Scientist: Which surface does this nanobody cover on its target, a cupin domain-containing protein from Nannocystis? Numbering runs sequentially along each chain, without an antibody scheme.

Target: MKIGHGPPSQRQDLFGGHGEVLVWDLLAGQSAPPFTSVLSCVLAAGGHVGRHVQQRDSEIVIGLTGCGEAIVDGRVLPFGPGSVVFLPFRSSLELRNERTDAPLRYLIVKATPAGESSATG

Starting nanobody: DVQLVESGGGLVQPGGSLRLSCAASGRTFRDRTLGWFRQAPGKAREFVVAIDHFGFAEDAVSLEGRFTISRDNAKNTVYLQINSLRPEDTAVYYCASGKLSRSSRPTLPRAYKYWGQGTLVTVSS

Colleague: It covers several strands and neighbouring loops, where hydrophobic side chains lie among polar ones. Every structure and binding outcome here is computed rather than measured. In the binder's CDR2, F54 and F56 rest on a patch that includes target L14, F15, V23, L39 and I108, while D52 pairs with target R11. CDR1 reaches target G29, CDR3 meets Q10 and Q12, and the framework lies against Q55 and R56.

Scientist: Is the R102->S variant, in CDR3, a stronger binder?

Colleague: No, it is predicted to bind about as well, so the starting design remains our baseline. Arginine hydrogen-bonds to target Q10 and Q12, including a backbone pairing with Q12, whereas serine only rests against Q10. The contacts don't explain why losing those bonds costs so little.

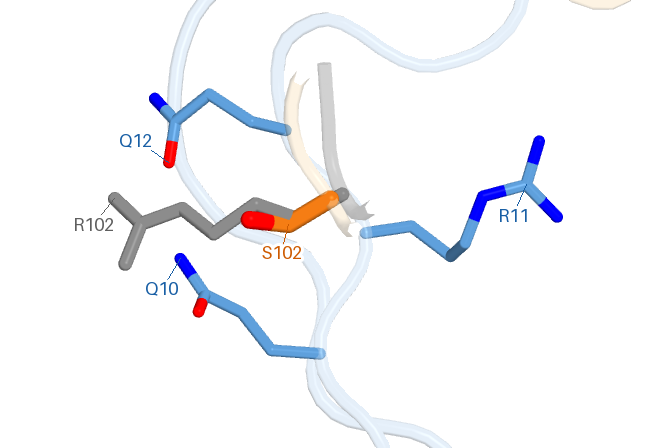
R102->S beside target Q10, R11 and Q12, with the old side chain gray, the new one orange and target residues blue. Only one of the repeated predictions is pictured each time, with dashes for its possible hydrogen bonds; the text goes by what most predictions agree on, which may be fewer bonds.

Scientist: Is binding enhanced by D52->W in CDR2?

Colleague: No, predicted binding is greatly diminished. Aspartate forms a salt bridge with target R11, and with tryptophan the binder has no reliable placement. A bulky, neutral ring probably suits this site in neither size nor charge.

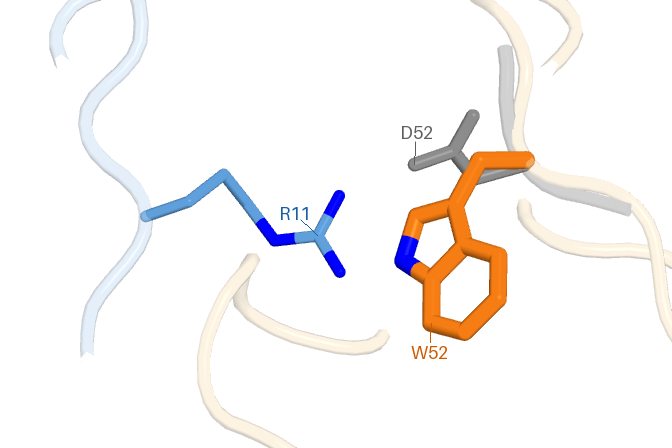
D52->W laid onto the earlier design's pose, beside target R11.

Scientist: Weaker or stronger: the binder with A57->L, also in CDR2?

Colleague: Much weaker, by prediction. Alanine sits against target Q55, and the leucine variant cannot be positioned with confidence. There may be room for little more than a methyl group.

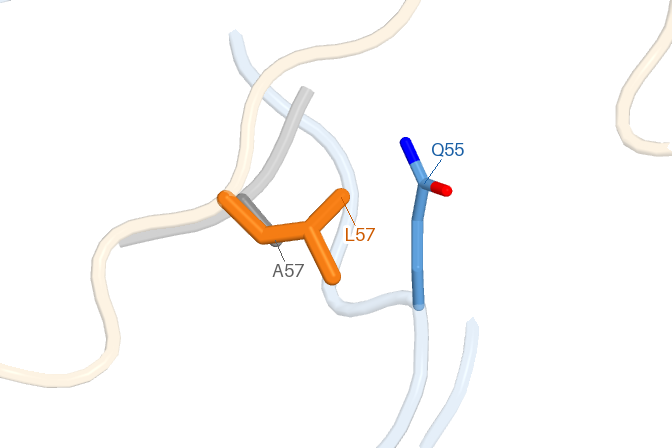
A57->L beside target Q55.

Scientist: Does S103->Y in CDR3 weaken the interaction?

Colleague: No, the modelled interaction tightens greatly, and this becomes the baseline. Serine has no consistent partner, while tyrosine lies against target Q12, plausibly covering surface that serine cannot reach. The gain comes despite the loss of a hydrogen bond from the backbone of framework G65 to target R90.

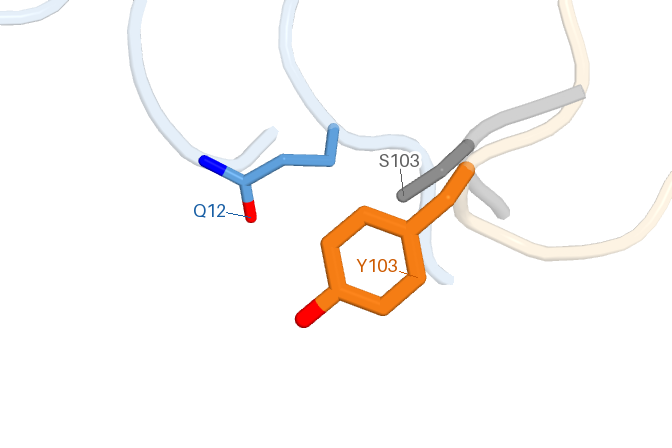
S103->Y beside target Q12.

Scientist: Were the binder to carry R102->K, how would it fare against that baseline?

Colleague: Likely better, and the mutation is carried forward. In this background both residues hydrogen-bond to target Q10, touch Q10 and R11, pair backbones with Q12 and form a salt bridge with E20. Lysine gives up another hydrogen bond to Q12 but adds packing against Q12 and E20. Its slimmer tip may fit more easily while preserving the charge.

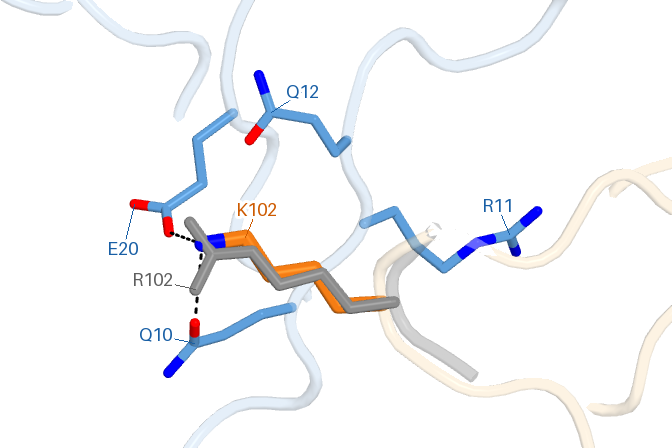
R102->K among target Q10, R11, Q12 and E20.

Scientist: Do H53->K and G55->H in CDR2, with R110->E in CDR3, make the binder stick better?

Colleague: Yes, they improve predicted binding, and all three join the baseline. Glycine only grazes target S37 and K110, whereas histidine settles against T36 and K110. Binder position 53 gains a faint touch on target S9, position 110 has no lasting contact either way, and K102 stops packing against target Q12. Histidine's added surface is a plausible contributor, but no mutation can be credited alone.

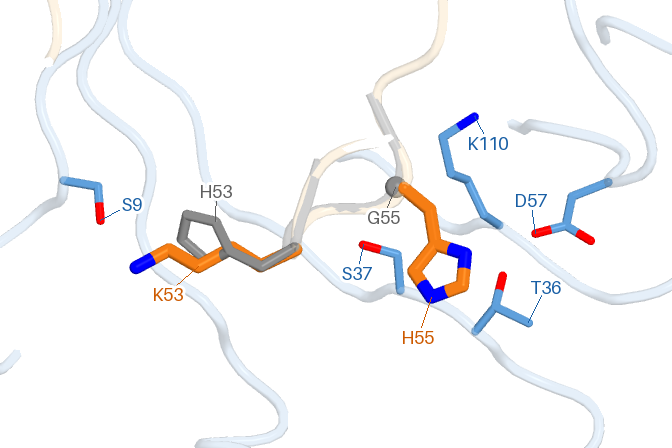
G55->H and H53->K with target S9, T36, S37, D57 and K110.

Scientist: Is the variant combining R30->L in CDR1 with D52->N and F56->N a stronger binder?

Colleague: No, it is predicted to be far weaker, with no dependable binding arrangement. In the baseline, binder R30 hydrogen-bonds to the backbone of target G29, D52 pairs with target R11, and F56 covers the hydrophobic patch. Removing two charges and making an aromatic position polar could hurt in several ways that this variant cannot separate.

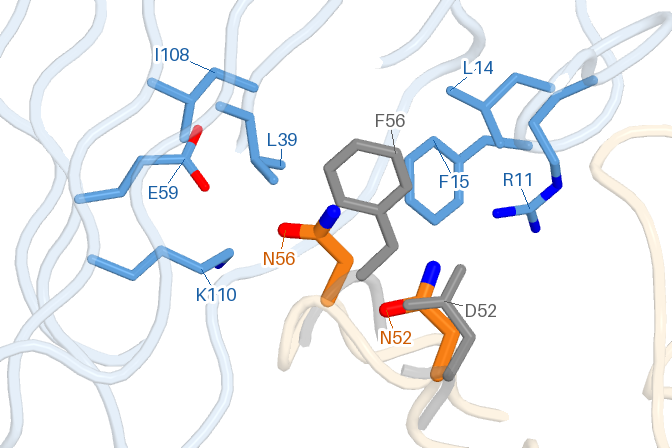
F56->N and D52->N laid onto the earlier pose, near target R11, L14, F15, L39 and I108.

Scientist: Is binding enhanced by F54->L in CDR2?

Colleague: No, computed binding is diminished. Leucine keeps the packing against target V23 and L39 and the backbone hydrogen bond to S37, but loses S9. Being hydrophobic seems insufficient here without the ring's reach.

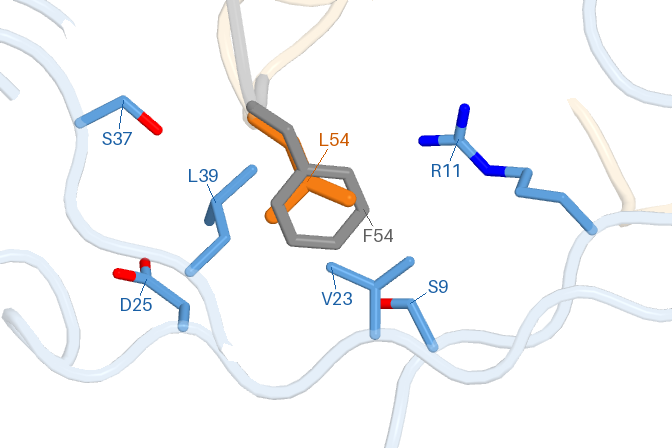
F54->L among target S9, V23, S37 and L39.

Scientist: Weaker or stronger: the binder with D59->E in CDR2?

Colleague: Neither, in the prediction, so aspartate stays. In the current baseline it forms a salt bridge with target R90. Glutamate preserves that bridge and adds a hydrogen bond to target Q55, a gain perhaps offset by restraining a longer side chain.

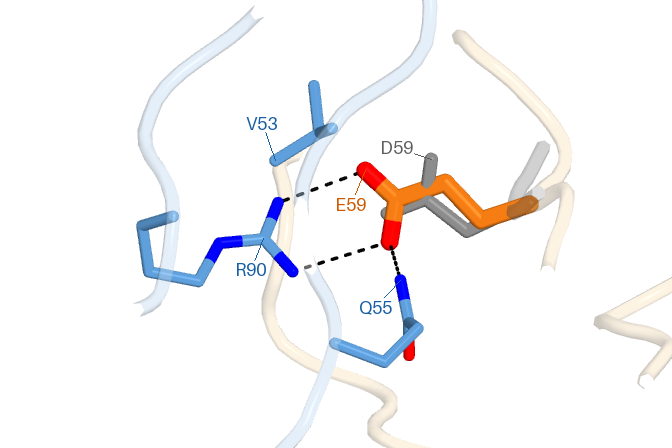
D59->E with target V53, Q55 and R90.

Scientist: Do R30->H, H55->E and E58->I, across CDR1 and CDR2, weaken the interaction?

Colleague: Yes, they are expected to weaken it severely, and the binder's placement becomes uncertain. The original residues touch target G29, T36 with K110, and F15, respectively. Glutamate near target K110 might look attractive, but the target's acidic D57 is also nearby. Repulsion is only one possibility, since three positions change together.

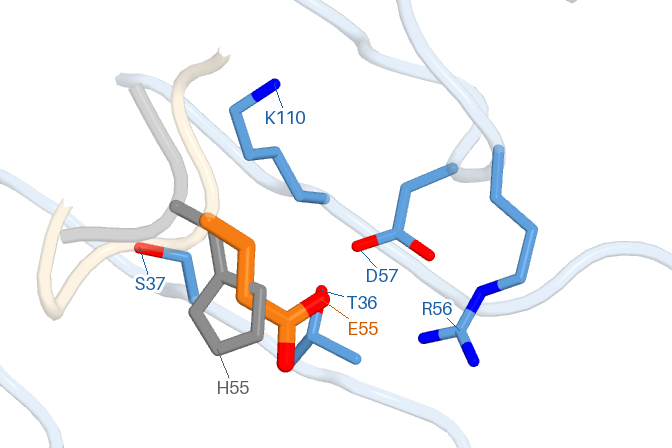
H55->E laid onto the earlier pose, near target T36, S37, R56, D57 and K110.

Scientist: How would a binder carrying R105->Y in CDR3 fare?

Colleague: Likely worse than the baseline. Arginine brushes target D13 and G16, tyrosine brushes Q12 and D13, and binder K102 regains its packing against target Q12. Such light contacts explain little, though losing a positive charge near the acidic D13 may matter.

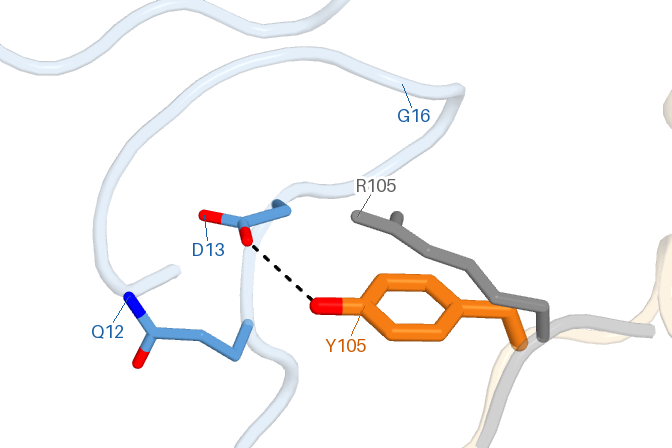
R105->Y near target Q12, D13 and G16.

Scientist: Does H55->R make the binder stick better?

Colleague: No, predicted binding stays roughly where it was, and histidine is retained. Arginine still lies against target T36 and K110 and adds hydrogen bonds to the backbones of T36 and G121. Binder N73 also meets target G121, but binder R30 loses its hydrogen bond to target G29. The gains and the loss may cancel.

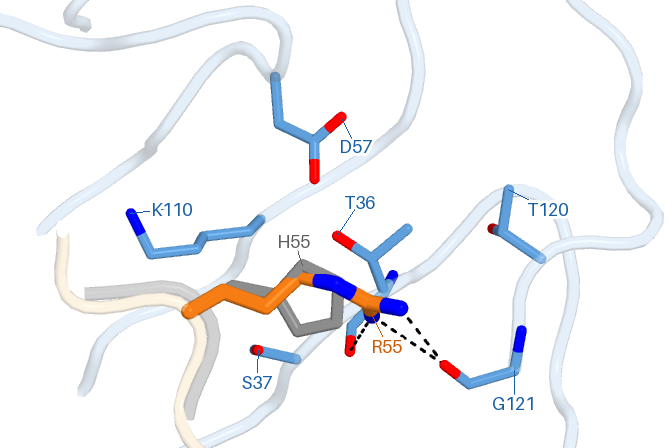
H55->R with target T36, K110, T120 and G121.

Scientist: Is the variant with R30->G, D59->N and Y103->E, one mutation in each CDR, a stronger binder?

Colleague: No, it is modelled as weaker. Binder positions 30 and 103 let go of target G29 and Q12, and position 59 trades its salt bridge with target R90 for a hydrogen bond to Q55. Framework T68 also loses target Q55. New contacts from binder E64 to target R51 and V53, and from binder K102 to target Q12, apparently fail to compensate. The blame cannot be assigned to one mutation.

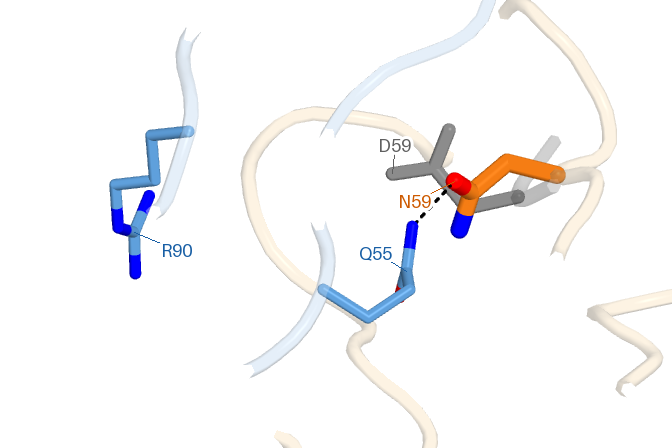
D59->N beside target Q55 and R90.

Scientist: Is binding enhanced by D52->E?

Colleague: No, it is sharply diminished in the prediction. The salt bridge with target R11 survives, and binder R30 loses its packing against target G29, which hardly explains so large a drop. I infer that the extra methylene disturbs a closely fitted geometry, so charge alone is not enough.

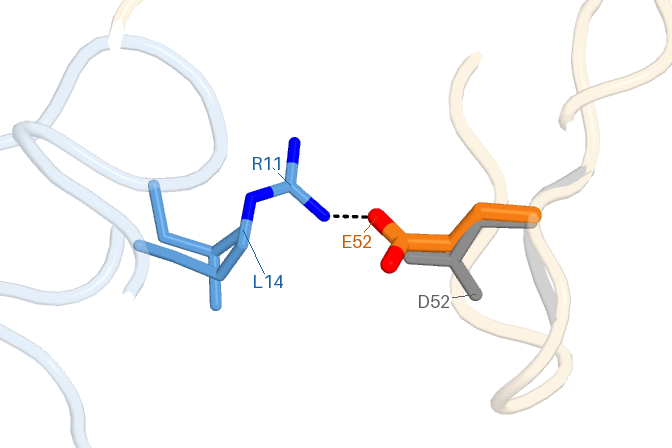
D52->E beside target R11 and L14.

Scientist: Weaker or stronger: the binder with H55->Y?

Colleague: Neither, as modelled, and the baseline stands. Tyrosine keeps target T36 and K110, adding packing against S37 and a backbone hydrogen bond to K110. As with arginine, extra contacts bring no clear benefit, suggesting that this position accepts several large side chains.

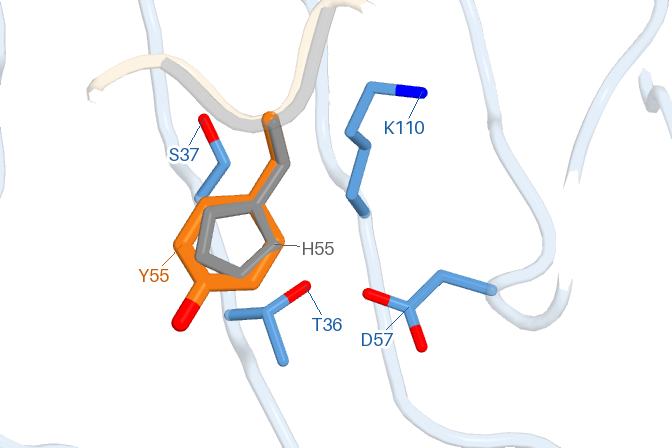
H55->Y with target T36, S37, D57 and K110.

Scientist: Do F56->L, E58->S and Y103->Q together weaken the interaction?

Colleague: Yes, predicted binding falls steeply, and no trustworthy pose emerges. In the baseline, F56 spans the target's hydrophobic patch, E58 leans on target F15, and Y103 covers target Q12. Shrinking all three probably removes too much packing, though their separate shares are unknown.

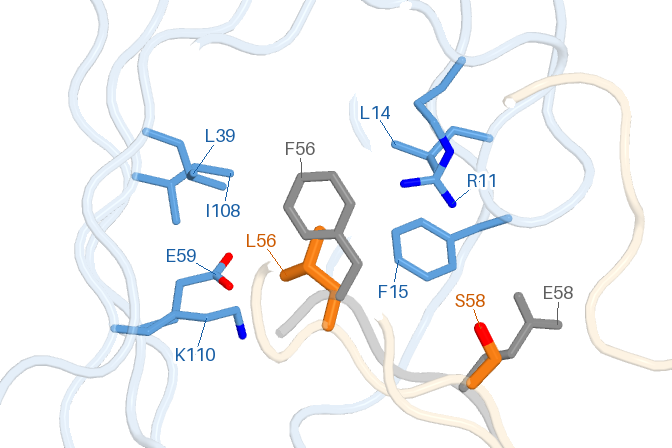
F56->L and E58->S laid onto the earlier pose, near target L14, F15, L39 and I108.

Scientist: Were the binder to carry A57->P, how would it fare?

Colleague: Likely far worse than the baseline. Alanine's contact with target Q55 gives way to an unresolved placement. Proline restricts the backbone and removes its amide hydrogen. Taken with leucine, this suggests a snug site that tolerates neither bulk nor distortion.

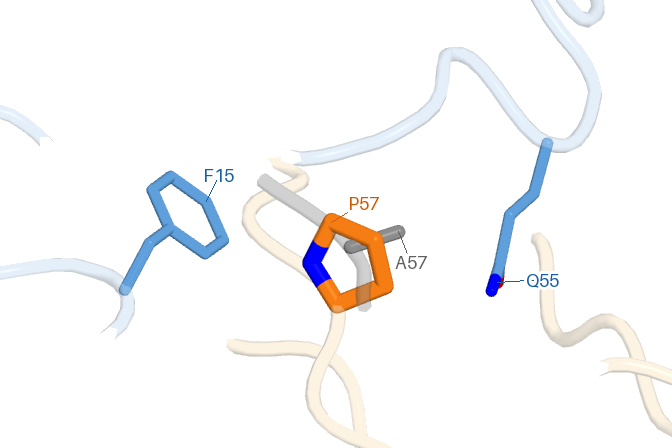
A57->P beside target F15 and Q55.

Scientist: Does D52->Q make the binder stick better?

Colleague: No, it makes predicted binding much worse. The salt bridge dwindles to a glancing contact with target R11, while binder F56 loses target I108 and binder K102 loses R11. Alongside tryptophan and glutamate, this suggests that the site needs both short length and negative charge.

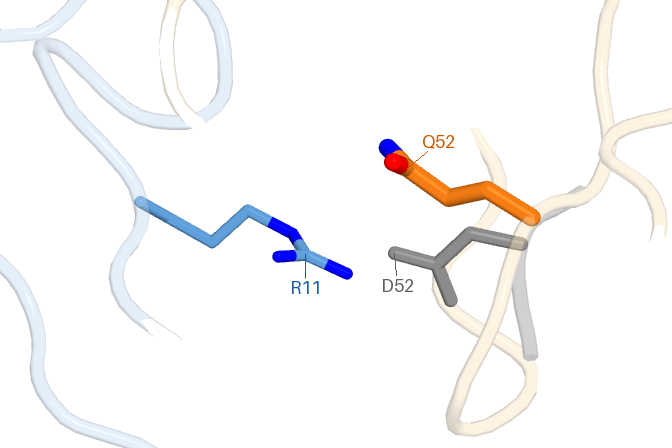
D52->Q beside target R11.

Scientist: Which design comes out best overall?

Colleague: The one carrying H53->K, G55->H, R102->K, S103->Y and R110->E. It is predicted to bind far better than the start, with a confidently modelled interface.

Its sequence: DVQLVESGGGLVQPGGSLRLSCAASGRTFRDRTLGWFRQAPGKAREFVVAIDKFHFAEDAVSLEGRFTISRDNAKNTVYLQINSLRPEDTAVYYCASGKLSKYSRPTLPEAYKYWGQGTLVTVSS

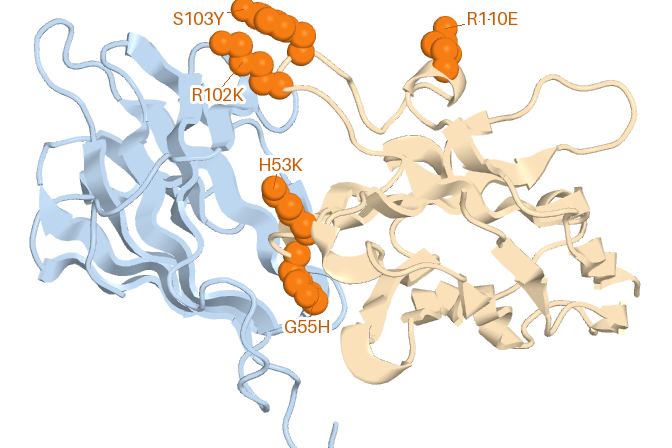
The whole final complex, with the target pale blue, the binder pale orange and side chains that differ from the start as orange spheres.

Scientist: What does this target want from a binder?

Colleague: The predictions favor a closely fitted CDR2: a short acid at 52 facing target R11, phenylalanine at 54 on the hydrophobic patch, and a small alanine at 57 against target Q55. Binder F56 also looks central, although it changes only alongside other mutations, as do R30 and E58. Position 55 accepts histidine, arginine or tyrosine, and 59 takes either acid opposite target R90. In CDR3, they favor tyrosine at 103 against target Q12, lysine over arginine at 102, and arginine over tyrosine at 105.

They argue against lengthening or neutralizing D52, putting leucine or proline at 57, and trading away the aromatic rings on the hydrophobic patch. Preserving that fit counts for more in predicted binding than adding hydrogen bonds around it.